User: The target is an AP2/ERF domain-containing protein from unclassified Euryarchaeota, possibly just one domain of it, and the binder is a nanobody.

Target sequence: MQIGCGATTKQIRGRRYVYFWHYEERDGHRRQVFRYIGPLGRESTRARLAEAIGSYYDRAGEELRRRRGEALAKASPG

Starting nanobody: EVQLVESGGGLVQPGGSLTLSCAASGSTSSIGMMAWYRQAPGKKRELVAGIPPDGDELYMDSVKGRFTISRDNAKNSVYLQMNSLRAEDTAVYYCAADSQRSPNWDYWGQGTLVTVSS

Computed backbone of the complex, before any changes:
Amino acid sequence: MQIGCGATTKQIRGRRYVYFWHYEERDGHRRQVFRYIGPLGRESTRARLAEAIGSYYDRAGEELRRRRGEALAKASPG
Amino acid sequence: EVQLVESGGGLVQPGGSLTLSCAASGSTSSIGMMAWYRQAPGKKRELVAGIPPDGDELYMDSVKGRFTISRDNAKNSVYLQMNSLRAEDTAVYYCAADSQRSPNWDYWGQGTLVTVSS
Repeated sequence: MQIGCGATTKQIRGRRYVYFWHYEERDGHRRQVFRYIGPLGRESTRARLAEAIGSYYDRAGEELRRRRGEALAKASPG
Repeated sequence: EVQLVESGGGLVQPGGSLTLSCAASGSTSSIGMMAWYRQAPGKKRELVAGIPPDGDELYMDSVKGRFTISRDNAKNSVYLQMNSLRAEDTAVYYCAADSQRSPNWDYWGQGTLVTVSS
């Protein structure tokens, strides 16, 4: 599992548009996936990006807690 | 994968109207921004109009007030209503889209010819 996310922009006719990206595993391979957020500089874009980042790390944290539980179960002294 | 197919091009008189359609098929749930580009002979392909999933439409200055882009997500389609057409609007019009794979315009249709002539 690789954890990471961020933002990038796309320029269309002199305007910039924000995309959120994060890592995702597909068929055992890491890849980046991208999602449109909004025009650069708009307050709603900033809010949506912050929500995307927070949601991503919440999900990542849940997955890490799940994996910790699996590891502890497998390491039980027999 | 996404496939884009344009339709609606044709011959029209100056001042006339035409509606272009672009139907998307394949992995359409991943489509992000959609746009219309055009290319006249000997010129660079240029943006005409763009439509984000939930943002404001954008237009090149020369088409503002004459062209309207719209999107029907249930039909996975984008439309370009072209009014008050002029000779300089003559071009091949292309539908374009990006997706979850990258912010680039990775998908393009084959184009539909619009000719504005007397």

Where is the site?

Expert: It lies mostly on the target's strands. It combines hydrophobic and aromatic residues (Ile12, Tyr17, Tyr19, Phe34, Tyr36) with positive ones (Lys10, Arg15, Arg31 and, in loops, Arg13 and Arg42). Numbering runs sequentially along each chain, without an antibody scheme. All structures and outcomes here are computed, and no experiment supports them.

User: What does D98W do in the nanobody's CDR3?

Expert: Predicted affinity is lower. Asp98 forms a salt bridge with the target's Lys10, and both hydrogen-bonds to and rests against its Tyr19. The tryptophan design has no reliable pose, but a bulky, neutral ring cannot supply that charge pairing, which probably contributes. The starting nanobody remains the parent sequence, the one each edit is made on.

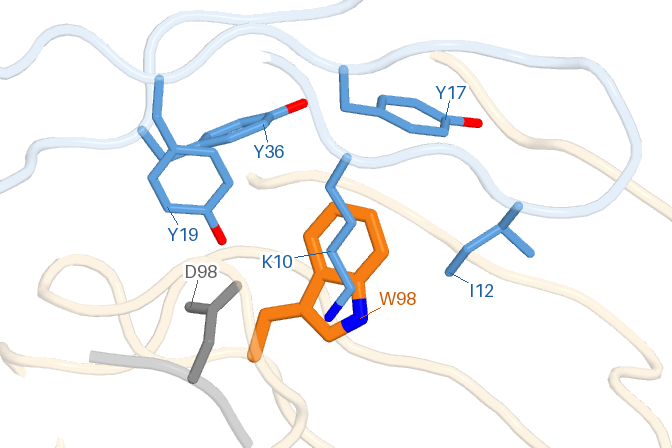
D98W, with the old side chain in gray, the new one in orange, and target residues including Lys10 and Tyr19 in blue. These views use one predicted model apiece and draw its polar contacts as dashes; a bond that most other predictions lack is treated as absent in the text.

User: And P53E, in CDR2?

Expert: It lowers predicted affinity sharply. Pro53 lies against the target's Tyr36, whereas the glutamate design cannot be placed with confidence. A flexible, charged side chain is probably a poor substitute for a compact ring that suits an aromatic face and stiffens the loop.

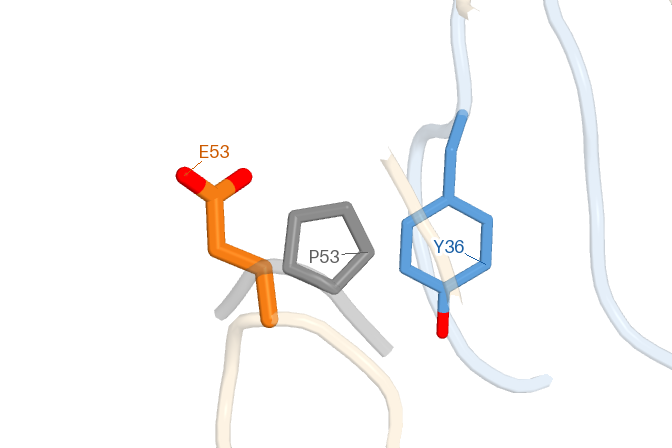
P53E beside the target's Tyr36.

User: How does W105Y in CDR3 fare?

Expert: Predicted affinity falls. Trp105 covers the target's Lys10 and Ile12, while the position of Tyr105 is uncertain. Its polar hydroxyl may be less suited to isoleucine and the hydrocarbon stem of lysine.

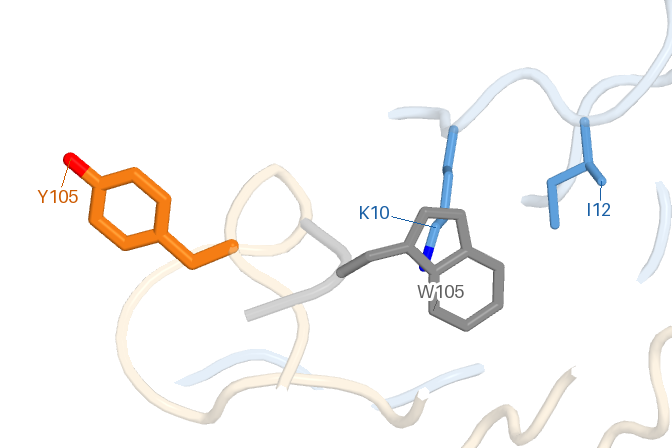
W105Y laid onto the parent's pose, with the target's Lys10 and Ile12.

User: What about P52I, D54W, S102V and W105M together?

Expert: This design has much lower predicted affinity. In the parent's CDR2, Pro52 sits against the target's Tyr36, and Asp54 grazes its Tyr36 and Arg48. In CDR3, Ser102 brushes the target's Phe34, and Trp105 covers its Lys10 and Ile12. No dependable pose emerges, and the loss cannot be assigned to any one edit.

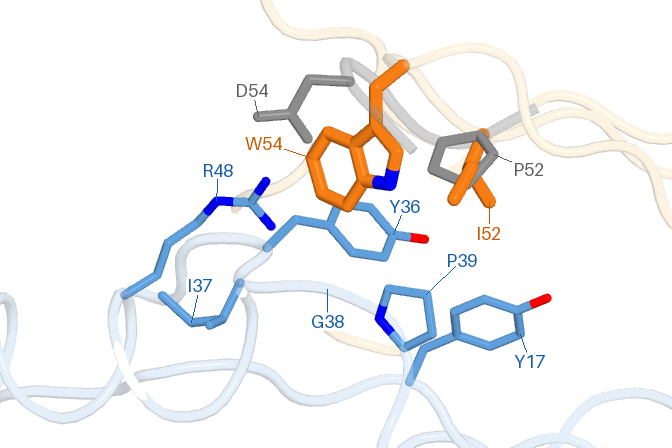
D54W and P52I near the target's Tyr17, Tyr36 and Arg48.

User: And P52M alone?

Expert: Predicted affinity is lower. Where proline meets the target's Tyr36, methionine has no trustworthy placement. Both are nonpolar, so proline's compact shape or its restraint on the CDR2 backbone may be what matters.

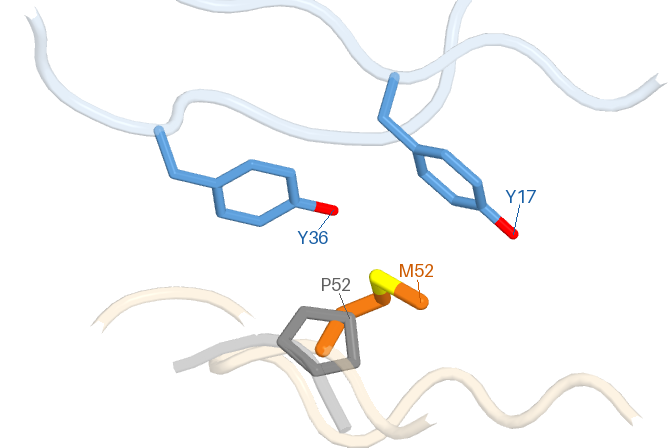
P52M with the target's Tyr17 and Tyr36.

User: What happens with S102I?

Expert: It lowers predicted affinity. Ser102 only skims the target's Phe34, and the isoleucine design has no clear pose, so the contacts explain little. A larger, branched side chain might disturb the shape of CDR3.

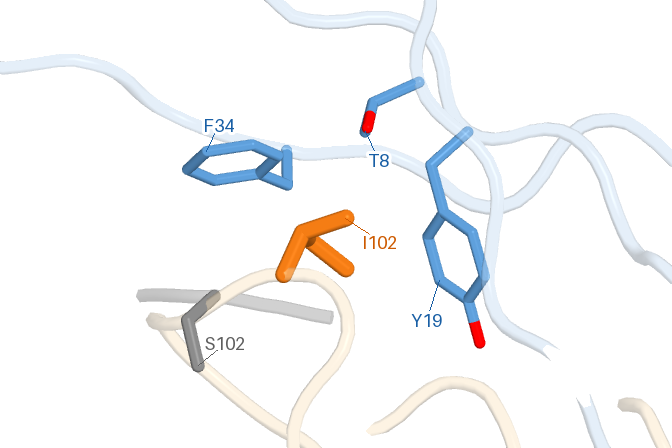
S102I laid onto the parent's pose, with the target's Thr8, Tyr19 and Phe34.

User: What does D54Y do?

Expert: Predicted affinity is higher, and this design becomes the parent sequence. Asp54 grazes the target's Tyr36 and Arg48, while Tyr54 grazes only Tyr36. The binder's Leu58 also loses its packing against the target's Ile12. These contacts do not account for the gain.

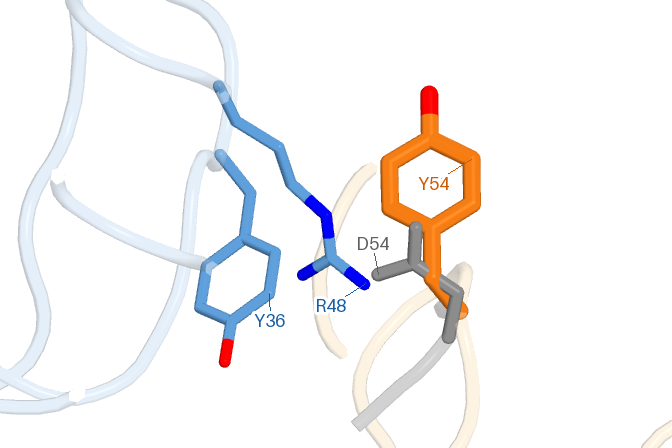
D54Y with the target's Tyr36 and Arg48.

User: And S102T on that parent sequence?

Expert: Predicted affinity drops steeply. Serine's contact with the target's Phe34 is marginal, and the threonine design cannot be reliably positioned. Threonine keeps the hydroxyl but, like isoleucine, branches next to the backbone, which this part of CDR3 may tolerate poorly.

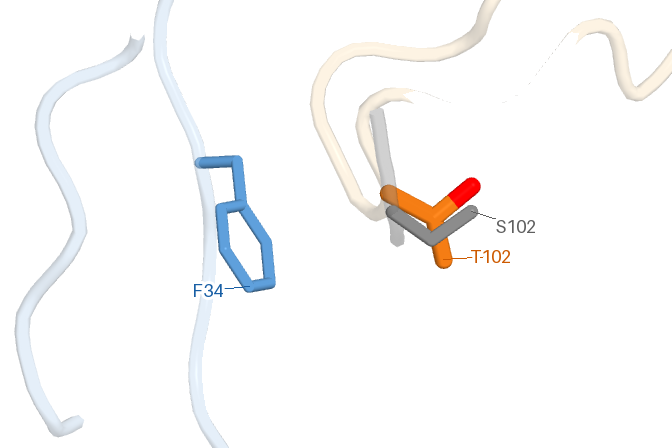
S102T beside the target's Phe34.

User: How about L58V, in CDR2?

Expert: It raises predicted affinity and is carried forward with Tyr54. Leu58 leans on the target's Tyr17, whereas Val58 meets its Ile12, Arg13 and Arg15. The binder's Pro52 now reaches that Tyr17, and its Asp56 gains a backbone hydrogen bond to the same residue, plus packing against the target's Pro39. The shorter side chain plausibly lets CDR2 settle closer to the strands.

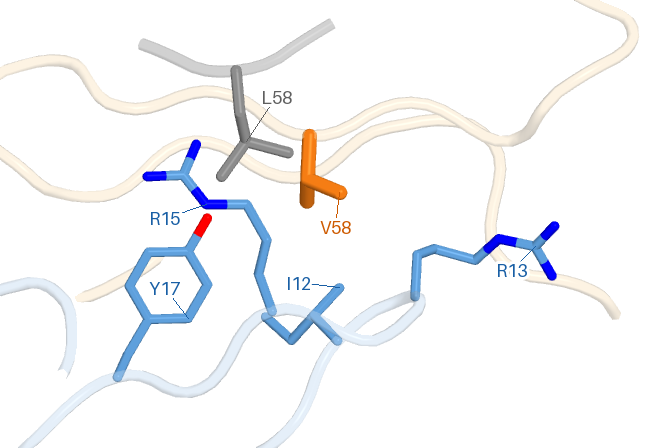
L58V among the target's Ile12, Arg13, Arg15 and Tyr17.

User: What comes of combining M33I, Y54D, E57T and Q100E?

Expert: Predicted affinity is higher, and all four edits enter the parent sequence. In CDR1, Ile33 keeps methionine's contacts with the target's Ile12, Tyr17 and Tyr36 and adds Tyr19. In CDR2, Tyr54 has no stable contact by this point, while the restored Asp54 rests on the target's Tyr36 and hydrogen-bonds to it. Thr57 gives up glutamate's backbone hydrogen bond to the target's Arg15 and only brushes Arg15 and Tyr17.

In CDR3, Glu100 retains glutamine's backbone-to-backbone hydrogen bond with the target's Phe34 and adds a salt bridge to its Arg31. The binder's Arg101 no longer sits close to that like charge, and framework Asp61 gains a salt bridge to the target's Arg13. Better charge matching and fuller packing are likely contributors, but no edit can be credited alone.

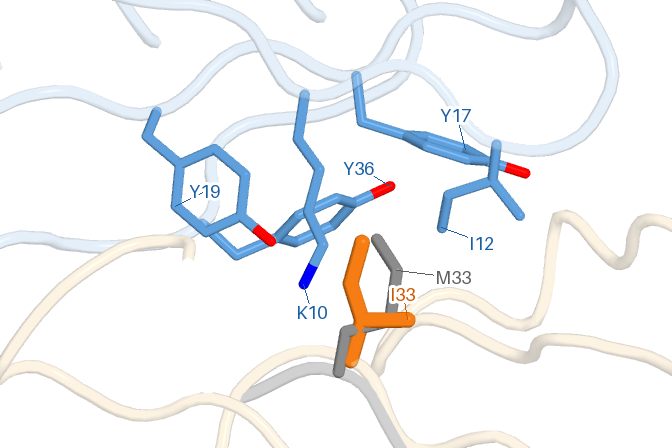
M33I with the target's Ile12, Tyr17, Tyr19 and Tyr36.

User: What does W105F do?

Expert: Predicted affinity is about the same, so the parent sequence keeps tryptophan. Phenylalanine covers the target's Lys10 and Ile12, as tryptophan does. A smaller ring therefore seems sufficient, which points to the hydroxyl as tyrosine's drawback, although that edit is made on a different parent sequence.

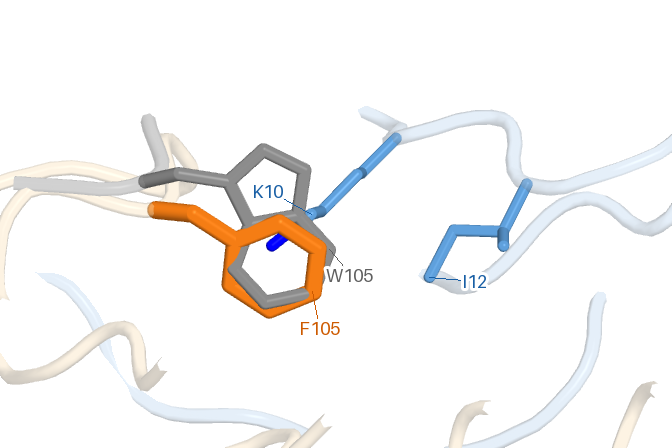
W105F with the target's Lys10 and Ile12.

User: And D54E?

Expert: The result is lower predicted affinity. Glu54 preserves aspartate's hydrogen bond and packing with the target's Tyr36, and also reaches its Pro39. Elsewhere, however, binder Ile33 loses target Tyr19, binder Pro52 loses target Tyr17, and binder Asp56 loses a salt bridge to target Arg15. Accommodating the extra methylene may shift the neighbouring residues.

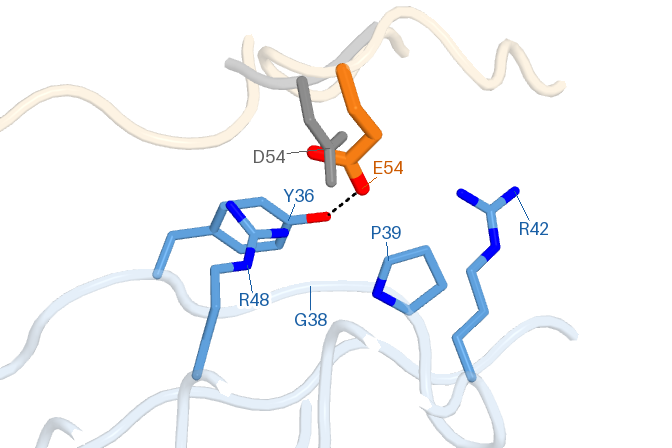
D54E near the target's Tyr36, Pro39 and Arg42.

User: How does S99R in CDR3 compare?

Expert: Its predicted affinity is far lower. Serine and arginine both make only glancing contact with the target's Phe34, so the contacts leave this unexplained. Extra positive charge near a basic site, or extra bulk within the loop, could be responsible.

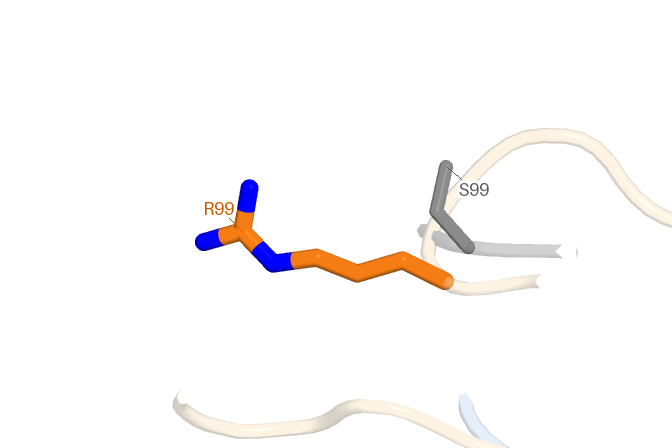
S99R, with no target residue near enough to be drawn.

User: What about P53L, D98E, S99M and S102L together?

Expert: Predicted affinity falls a long way. The edits replace Pro53, which lies on the target's Tyr36, and Asp98, which engages its Lys10 and Tyr19, along with both serines that skim its Phe34. The design has no credible pose. Every replacement is larger, so crowding is possible, but their effects cannot be separated.

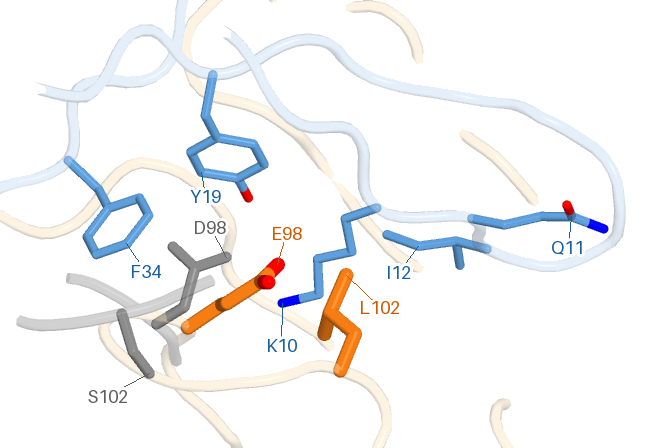
D98E and S102L laid onto the parent's pose, near the target's Lys10, Tyr19 and Phe34.

User: What happens with D54T?

Expert: It lowers predicted affinity. Like aspartate, threonine hydrogen-bonds to and rests on the target's Tyr36. Yet binder Asp56 loses its packing against target Tyr17, and binder Asp98 its salt bridge to target Lys10. As with glutamate, the cost seems to arise elsewhere in the interface.

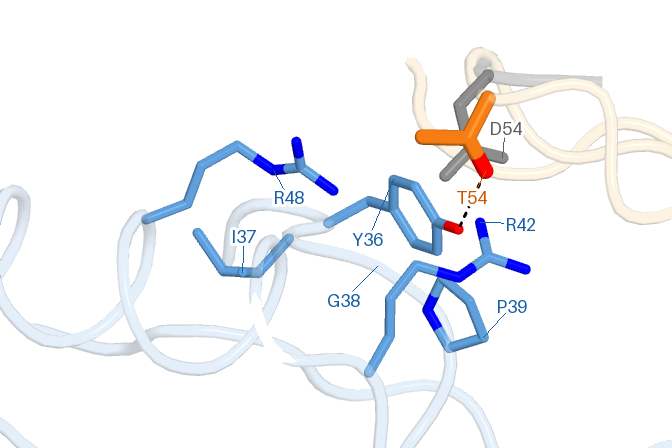
D54T near the target's Tyr36, Pro39 and Arg42.

User: And I33S, in CDR1?

Expert: Predicted affinity is much lower. Ile33 nestles among the target's Ile12, Tyr17, Tyr19 and Tyr36, while the serine design has no convincing placement. A small, polar side chain probably leaves this hydrophobic patch unfilled.

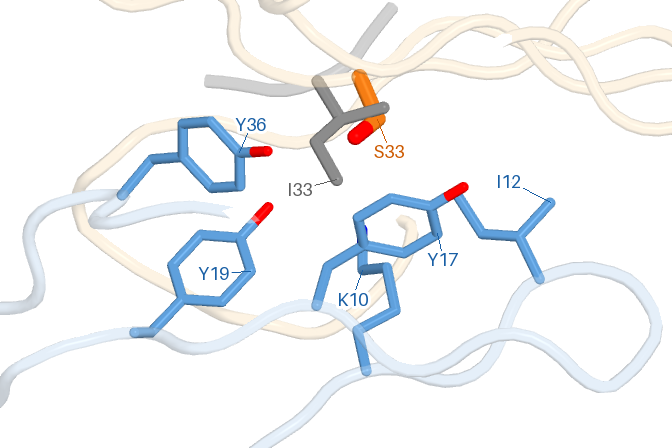
I33S with the target's Ile12, Tyr17, Tyr19 and Tyr36.

User: Which design is best overall?

Expert: The one carrying M33I, E57T, L58V and Q100E, with position 54 back at its starting aspartate. Its predicted affinity is far higher than the starting nanobody's, and its interface is modelled with moderate confidence.

Its sequence: EVQLVESGGGLVQPGGSLTLSCAASGSTSSIGIMAWYRQAPGKKRELVAGIPPDGDTVYMDSVKGRFTISRDNAKNSVYLQMNSLRAEDTAVYYCAADSERSPNWDYWGQGTLVTVSS

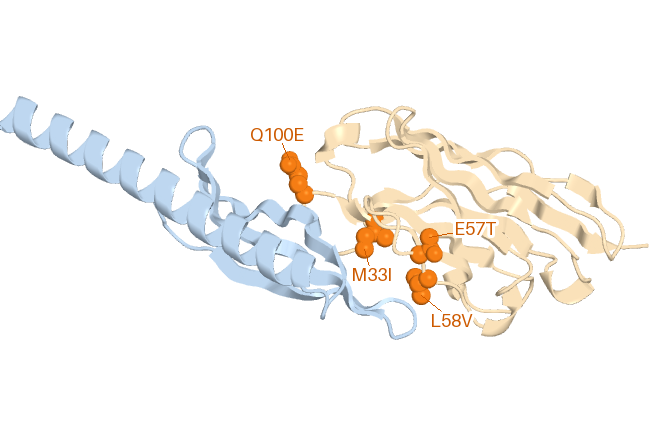
The whole final complex, with the target in pale blue, the binder in pale orange, and side chains that differ from the start as orange spheres.

User: What does this target want from a binder?

Expert: The predictions favor nonpolar packing surrounded by acidic side chains. On the binder, that means Ile33 in the target's tyrosine-rich patch, Pro52 and Pro53 against its Tyr36, Pro103 against its Tyr19 and Phe34, and Leu47 and a compact Val58 against its Ile12 and Arg13. Either tryptophan or phenylalanine suits binder position 105.

The binder's acids pair with the target's bases: Asp56 with Arg15 and Arg42, Asp61 with Arg13, Asp98 with Lys10, and Glu100 with Arg31. Binder position 54 depends on context, with tyrosine favored over aspartate in the starting nanobody, and aspartate over glutamate or threonine in the best design.

In the binder, the predictions argue against serine at 33, replacing either CDR2 proline, tryptophan at 98, arginine at 99, branched side chains at 102 and tyrosine at 105. They favor keeping Ser99 and Ser102, even though both hardly contact the target.